# Nanobody substitutions against a yippee-like protein

A site that mixes exposed hydrocarbon with polar and charged groups poses a chemical problem: a binder must cover the greasy surface without leaving polar atoms buried and unpaired. The target here, Protein yippee-like from Tremellales, presented such a site, built mainly from loop and helix residues.

Target sequence: MGKQYRVYLAGESVFVCRQCGNHLAVGESVISKQFHGQHGRALLVDHAVNVYCGKADEREMRTGKHTVRDVSCKVCHTVLGWKYDLAYEFEQKYKENKYILEREMITERPEGRRDAKPRIEEVAMLSRRSPA

Starting nanobody (VHH): EVQLVESGGGLVQAGGSLRLFCAASGFPVSKYPSAWLRQAPGKRREWVALIFEDGNILYAKSVKDRFTISRDNAKNTVSLQMNSLKPEDTAIYFCAKPSSPKSHKFDSWGQGTQVTVSS

Folding the sequences together gives this model.
């Protein structure tokens, strides 16, 4: 099917894809800002929108072995971080089904409207191009 | 010099309440994530509740809405209020922290305190 759905978030702050501005997570979804990704600091968030996951992959991390999937922006396909599928150490299982968003790949927008509600729009598949 | 000492465990009937305390020394609890972990007989250790250095809190689904983690920076303690206790909450409970403020590998913990919930 050619239909695509894009979620537009609202709240006091919204994190967006740095490359294309696609909405990813509200500030309230952030569990911790003190995580570390591949490229520096990262956010642990409990819910992300407008993303898709890659294949499951086992990785040895600072906190032990995990099964993760790369998380990419639906619009521009930039890899933004990963989703934890499984943490092998019991002390790390709080991460399961949570997302890492790398700070380098996202940016925080100031709140647009504090009383706005999230909305869902059906859109055509979008492609982004830089102007020549 | 770094120490974590858990207390407050005991025997309680199902439906009852207990409050656990973790006395920390040698570091400020305000600068580190803190976790409550538990280990039941014959089972692996599992996480129960976390409080991050910025005050954000996360609970395991099995204890959400029944347990409350809190931190007292002035007394340098972390607490776990446990309400509506069930027999499956029977375990040794440990207070844990990582070796550095930015780490989330909870590799330091105390001796633990036993909680036994009878049916």
């Amino acid at each position: 099917m050619g239909k695509q759905y894009r979620v537009y978030l609202a709240g006091e702050s919204v994190f967006v894809c740095r490359q294309c501005g696609n909405h990813l997570a509200v500030g309230e979804s952030v569990i911790s800002k003190q995580f570390h990704g591949q490229h520096g600091r990262a956010l642990l968030v409990d819910h992300a929108v407008n993303v898709y996951c890659g294949k499951a992959d086992e990785r040895e991390m600072r906190t032990g072995k995990h099964t993760v999937r790369d998380v990419s922006c639906k619009v521009c396909h930039t890899v933004l971080g990963w989703k934890y599928d499984l943490a092998y150490e019991f002390e790390q299982k709080y991460k399961e089904n949570k997302y890492i968003l790398e700070r380098e790949m996202i940016t925080e927008r100031p709140e647009g409207r504090r009383d706005a509600k999230p909305r869902i729009e059906e859109v055509a598949m979008l492609s982004r191009r830089s102007p020549a | 010099e770094v120490q974590l000492v858990e207390s407050g465990g005991g025997l309680v009937q199902a439906g009852g309440s207990l409050r656990l305390f973790c006395a920390a020394s040698g570091f400020p609890v305000s600068k580190y994530p803190s976790a409550w972990l538990r280990q039941a007989p014959g089972k692996r250790r599992e996480w129960v509740a976390l409080i991050f250095e910025d005050g954000n809190i996360l609970y395991a689904k099995s204890v959400k809405d029944r347990f409350t983690i809190s931190r007292d920076n002035a007394k340098n303690t972390v607490s776990l209020q446990m309400n509506s206790l069930k027999p499956e909450d029977t375990a040794i409970y440990f207070c844990a922290k990582p070796s550095s403020p930015k780490s989330h590998k909870f590799d330091s913990w105390g001796q633990g305190t036993q909680v036994t919930v009878s049916s």

All structures and changes in binding came from computation rather than experiment. Numbering ran sequentially along each chain, without an antibody scheme.

In the starting model, the binder's Trp47, Leu50, Phe52, Leu58 and Phe106 gathered around target Tyr94. Binder Arg44 lay against target Phe90, and binder Arg45 formed a salt bridge with target Glu91. Each nanobody mutant was compared with the baseline, the best design up to that point.

## Phenylalanine 52 to tyrosine, phenylalanine 106 to valine

This pair was predicted to be strongly deleterious. Both phenylalanines had touched target Tyr94, and Phe52, in CDR2, had also covered target Ile31 and Ser32. The mutant could not be placed reliably, so its contacts offered no explanation.

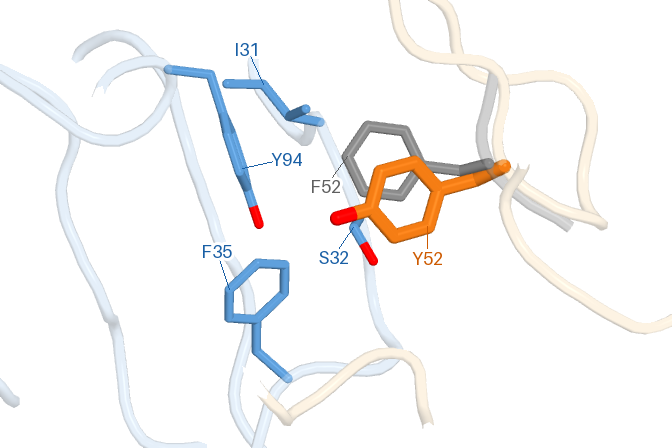
Phenylalanine 52 to tyrosine, overlaid on the baseline pose near target Ile31, Ser32, Phe35 and Tyr94, with the old side chain gray, the new orange and the target blue. Dashes in these pictures mark polar contacts in a single prediction; the description keeps to bonds found in a majority of the models.

## Lysine 102 to tyrosine, serine 103 to aspartate

The modelled interaction got stronger, and both CDR3 substitutions entered the baseline. Lys102 had only grazed target Gln34, whereas Tyr102 rested against target Gln34, His36 and Arg41. Position 103 had no persistent contact before or after, and binder Leu58 gained contact with target Lys98. A ring plausibly suited the flat amide, imidazole and guanidinium groups, although neither substitution was tested alone.

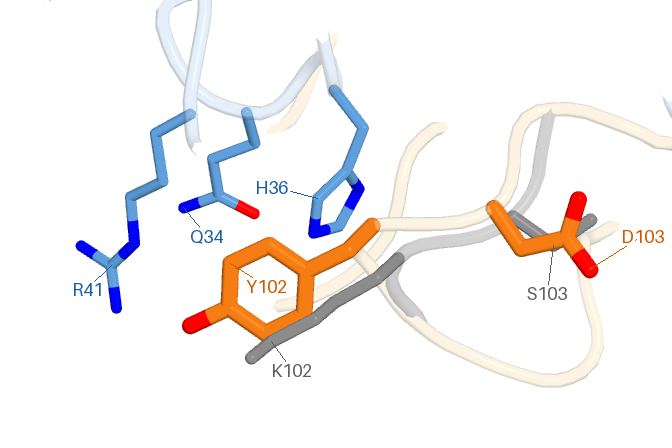
Lysine 102 to tyrosine and serine 103 to aspartate, with target Gln34, His36 and Arg41.

## Phenylalanine 52 to isoleucine, histidine 104 to asparagine

Predicted binding became far weaker. In the baseline, Phe52 had met target Ile31, Ser32, Phe35 and Tyr94, while His104 had touched target Phe35 and hydrogen-bonded through its backbone to target Gln92. Removing two rings may have cost packing, but no dependable binding geometry emerged to show it.

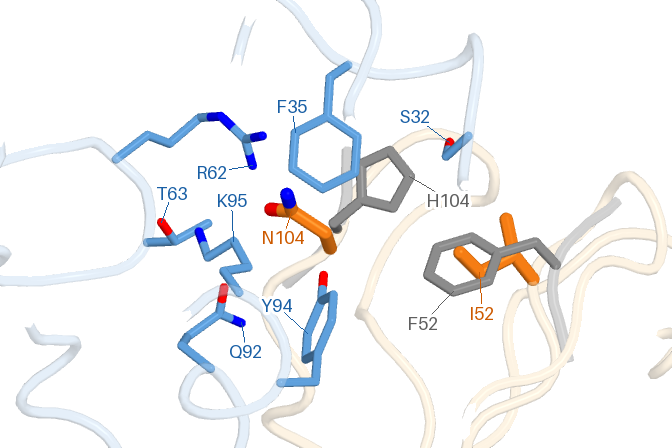
Phenylalanine 52 to isoleucine and histidine 104 to asparagine, near target Ser32, Phe35, Gln92 and Tyr94.

## Phenylalanine 52 to arginine, aspartate 54 to serine

These substitutions were predicted to be severely deleterious. Asp54 had merely brushed target Ile31, while Phe52 had occupied a largely hydrophobic patch. Burying a charge there could be costly, though the mutant's placement was too uncertain to confirm this.

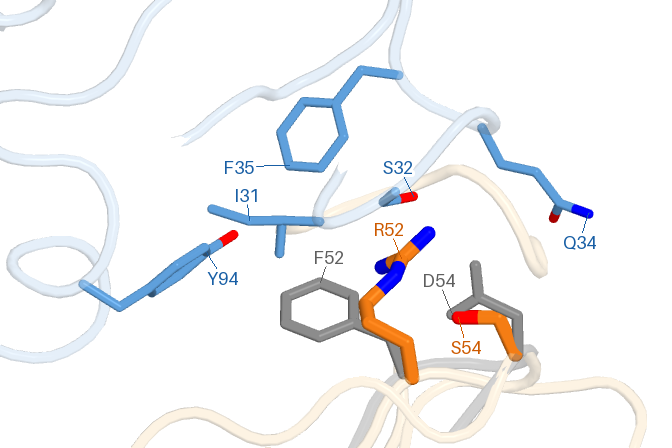
Phenylalanine 52 to arginine and aspartate 54 to serine, overlaid on the baseline pose near target Ile31, Ser32, Phe35 and Tyr94.

## Phenylalanine 52 to tryptophan, tyrosine 102 to leucine

Here the modelled interaction got weaker. Trp52 kept the same partners as phenylalanine, but Leu102 only skimmed target Gln34, His36 and Arg62. Binder His104 and Phe106 gained contacts, and binder Leu58 lost target Lys98. The missing ring at 102 was a plausible cause, though extra bulk at 52 could also have mattered.

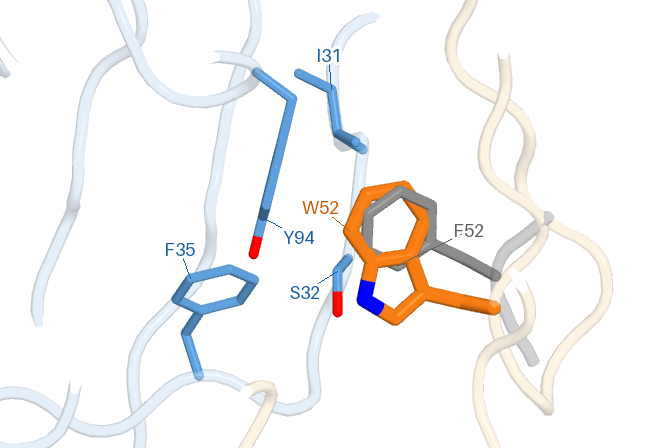
Phenylalanine 52 to tryptophan, with target Ile31, Ser32, Phe35 and Tyr94.

## Proline 33 to valine

This CDR1 substitution was predicted to be beneficial and was carried forward. Neither residue touched the target consistently, so contacts did not explain the gain. Replacing proline frees the backbone and restores an amide hydrogen, which may have helped the loop settle.

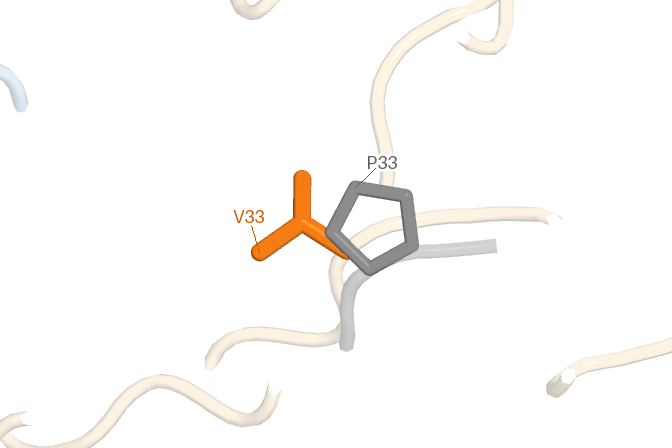
Proline 33 to valine, with no target residue near enough to draw.

## Glutamate 53 to serine, leucine 58 to tyrosine

A much weaker modelled interaction followed. Glu53 had hydrogen-bonded to target Ser32 and leaned on target Gln34; serine kept only a glancing contact with the latter. Tyr58 added a hydrogen bond to target Lys98 but lacked leucine's contact with target Ile31, and binder Phe106 lost target Tyr94. The new bond apparently could not repay these losses.

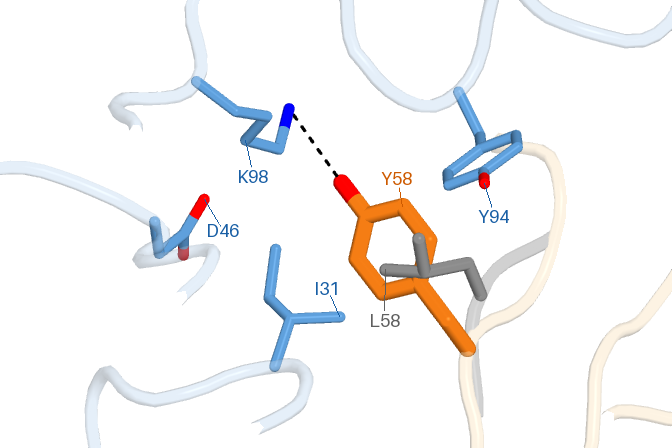
Leucine 58 to tyrosine, with target Ile31, Asp46, Tyr94 and Lys98.

## Phenylalanine 52 to isoleucine

On its own, this substitution was predicted to be strongly deleterious. Ile52 still met target Ile31 and Ser32 but no longer reached target Tyr94. Binder Asn56 and Leu58 also lost packing against target Ile31 and Lys98, respectively. Hydrophobicity alone therefore seemed insufficient: the position probably needed the ring's reach and flat shape.

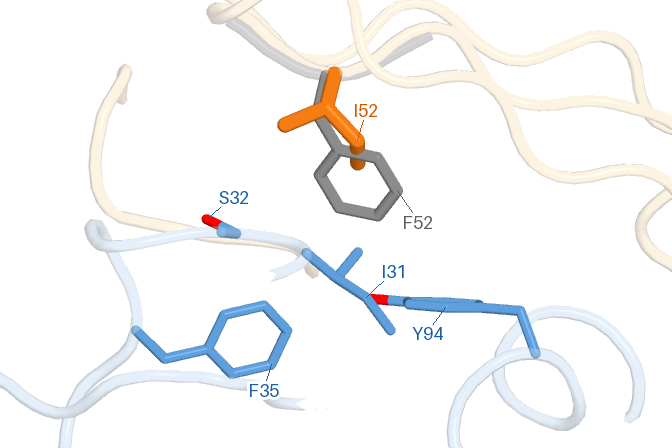
Phenylalanine 52 to isoleucine, with target Ile31, Ser32, Phe35 and Tyr94.

## Aspartate 54 to glycine, tyrosine 102 to tryptophan

The modelled interaction strengthened, making this mutant the baseline. Trp102 retained target Gln34, His36 and Arg41 as partners, position 54 remained without lasting contact, and binder Glu53 gained packing against target Ser32. The broader indole, a more flexible CDR2 turn, or both could have been responsible.

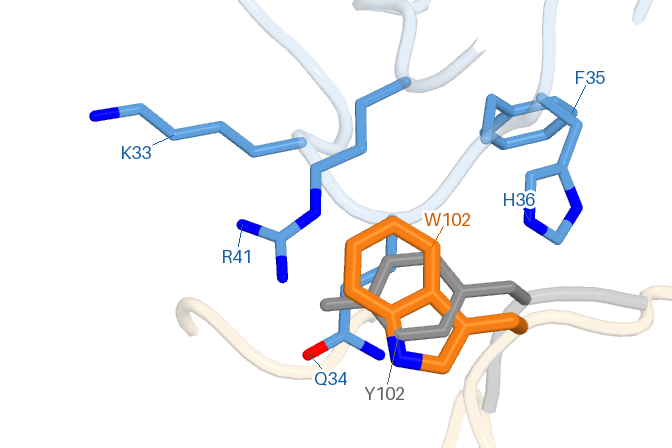
Tyrosine 102 to tryptophan, near target Gln34, His36 and Arg41.

## Leucine 50 to tyrosine, phenylalanine 52 to histidine

Together these were predicted to be highly deleterious. Both positions kept their packing partners, and Tyr50 hydrogen-bonded to the backbone of target Glu91. Binder His104 gained hydrogen bonds too, but binder Lys31 and Pro101 lost their backbone bonds to target Gln34, and binder Leu58 lost target Lys98. Stripping water from more polar side chains in the hydrophobic cluster may have outweighed the gains.

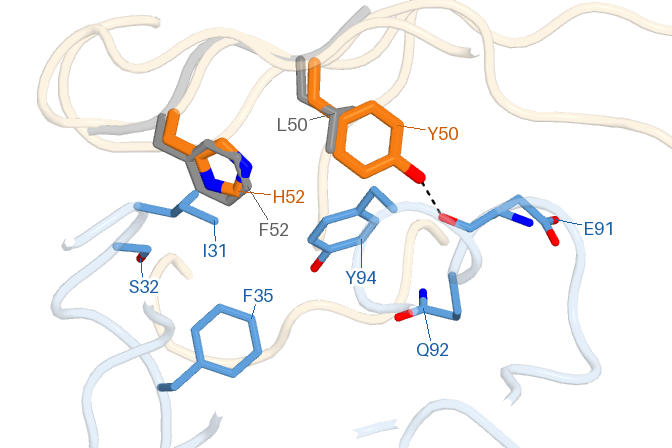
Leucine 50 to tyrosine and phenylalanine 52 to histidine, near target Ile31, Ser32, Glu91 and Tyr94.

## Lysine 31 to arginine

The exchange was predicted to be neutral, and the baseline kept lysine. Both residues bonded to target Gln34 through their backbone, which probably made the choice of side chain unimportant.

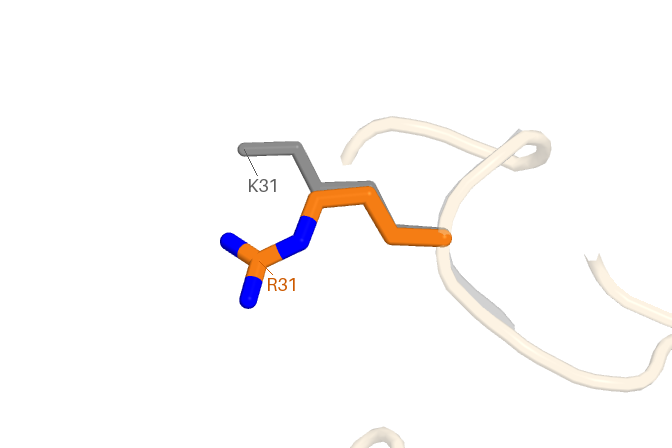
Lysine 31 to arginine, with no target residue within drawing distance.

## Valine 33 to leucine, tryptophan 102 to aspartate

This mutant weakened the modelled interaction. Leu33 came marginally into contact with target Tyr94. Asp102 touched and hydrogen-bonded to target His36 but gave up target Gln34 and Arg41. Binder Lys31 and Glu53 also lost contacts, while binder Phe106 gained target Glu91. Local hydrogen bonds seemed a poor trade for broad aromatic coverage, although leucine may have contributed.

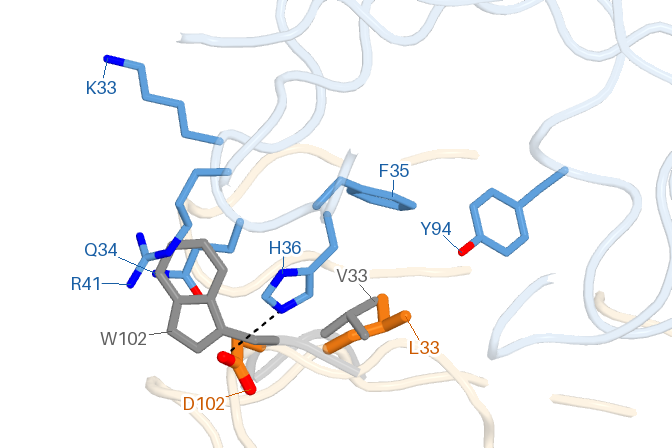
Valine 33 to leucine and tryptophan 102 to aspartate, near target Gln34, His36, Arg41 and Tyr94.

## Proline 101 to lysine

Predicted binding hardly changed, so proline stayed. Its backbone hydrogen bond to target Gln34 gave way to lysine packing against that residue, and binder Asp103 gained contact with target Arg62. These changes may have roughly cancelled.

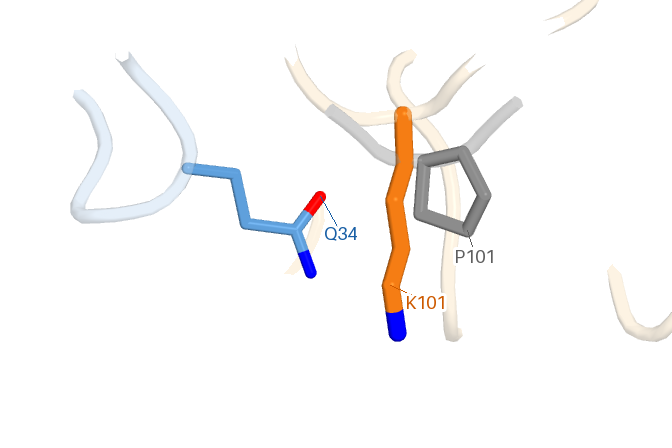
Proline 101 to lysine, with target Gln34.

## Leucine 50 to isoleucine, phenylalanine 106 to tyrosine

The pair was predicted to be deleterious. Ile50 preserved contact with target Tyr94, but Tyr106 only brushed it, along with target Glu91 and Gln92. Binder Trp102 and His104 gained contacts, while binder Lys31 and Pro101 lost their bonds to target Gln34. The added hydroxyl may have displaced the ring, though altered branching at 50 could not be excluded.

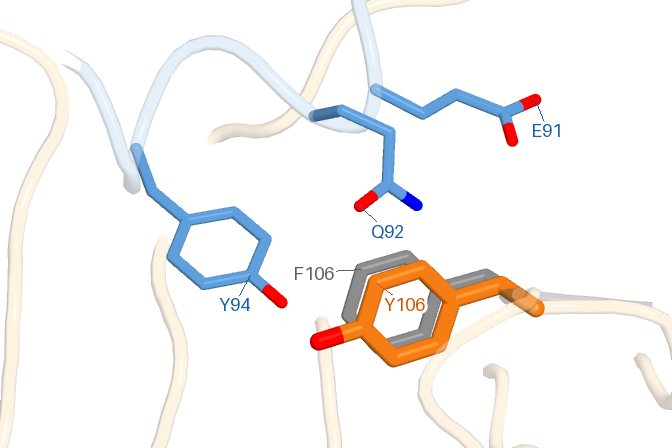
Phenylalanine 106 to tyrosine, with target Glu91, Gln92 and Tyr94.

## Histidine 104 to threonine

The modelled interaction held about steady, and histidine was retained. Threonine preserved both the contact with target Phe35 and the backbone bond to target Gln92, suggesting that a ring was dispensable here. Binder Asp107 gained a salt bridge to target Arg62, perhaps offsetting the lost bonds from binder Lys31 and Pro101 to target Gln34.

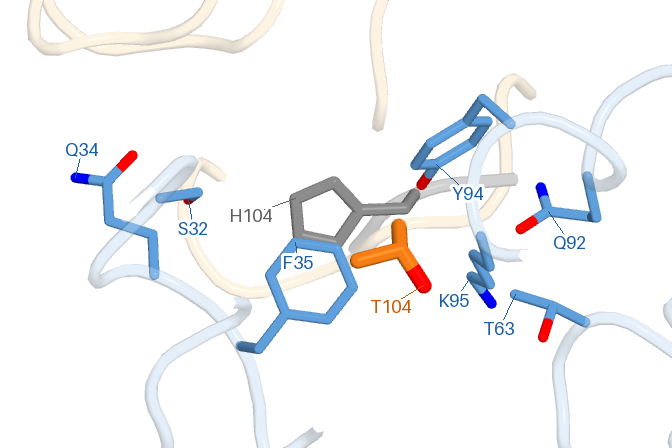
Histidine 104 to threonine, near target Gln34, Phe35, Gln92 and Tyr94.

## Glutamate 53 to threonine

This substitution was predicted to be neutral and was not adopted. Glutamate's hydrogen bonds to target Ser32 and the backbone of target Lys33 were replaced by bonding to target Gln34, which lost its bonds with binder Lys31 and Pro101. The contacts did not clearly explain why these losses were tolerated.

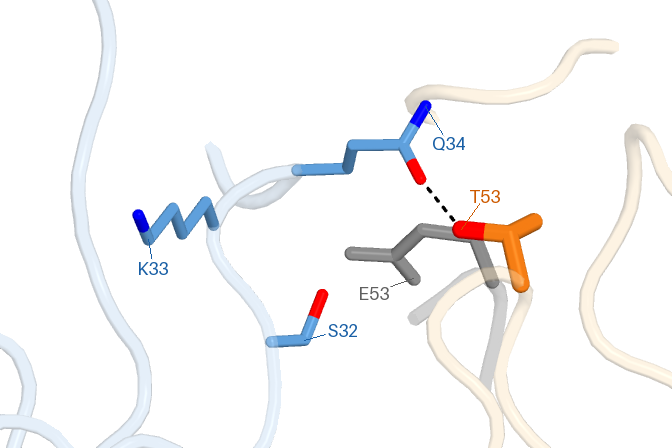
Glutamate 53 to threonine, with target Ser32, Lys33 and Gln34.

## The resulting design and the target's preferences

The best design combined proline 33 to valine, aspartate 54 to glycine, lysine 102 to tryptophan and serine 103 to aspartate. Its predicted interaction was far stronger than the starting one, and its confidently modelled interface included a salt bridge from binder Asp103 to target Arg62.

Final sequence: EVQLVESGGGLVQAGGSLRLFCAASGFPVSKYVSAWLRQAPGKRREWVALIFEGGNILYAKSVKDRFTISRDNAKNTVSLQMNSLKPEDTAIYFCAKPSSPWDHKFDSWGQGTQVTVSS

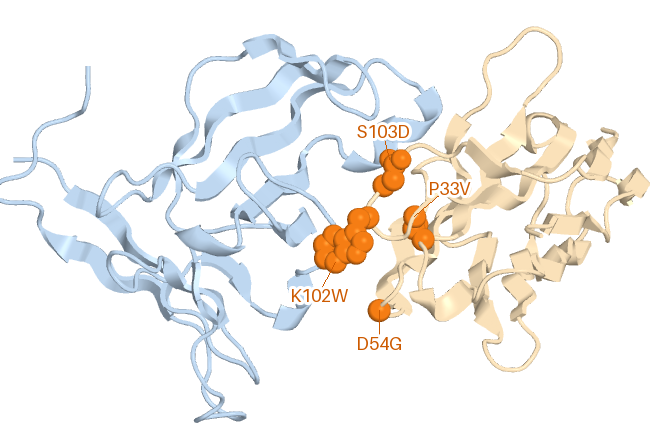
The whole final complex, with the target pale blue, the binder pale orange and side chains that differ from the start as orange spheres.

The predictions favored a hydrophobic cluster of binder Trp47, Leu50, Phe52, Leu58 and Phe106 around target Tyr94. Every mutant lacking Phe52 fared worse, although only isoleucine was tested alone. They also favored a large aromatic residue at binder position 102, across target Gln34, His36 and Arg41, on evidence from paired substitutions. Valine was preferred to proline at binder position 33, while positions 31, 53, 101 and 104 each tolerated an alternative. The contacts of binder Arg44, Arg45, Trp47 and Asn56 were present in both starting and final designs, but those residues were never varied.

The predictions argued against adding polarity or charge to the hydrophobic cluster, removing the rings at binder positions 52 and 102, and trading broad packing for an extra hydrogen bond.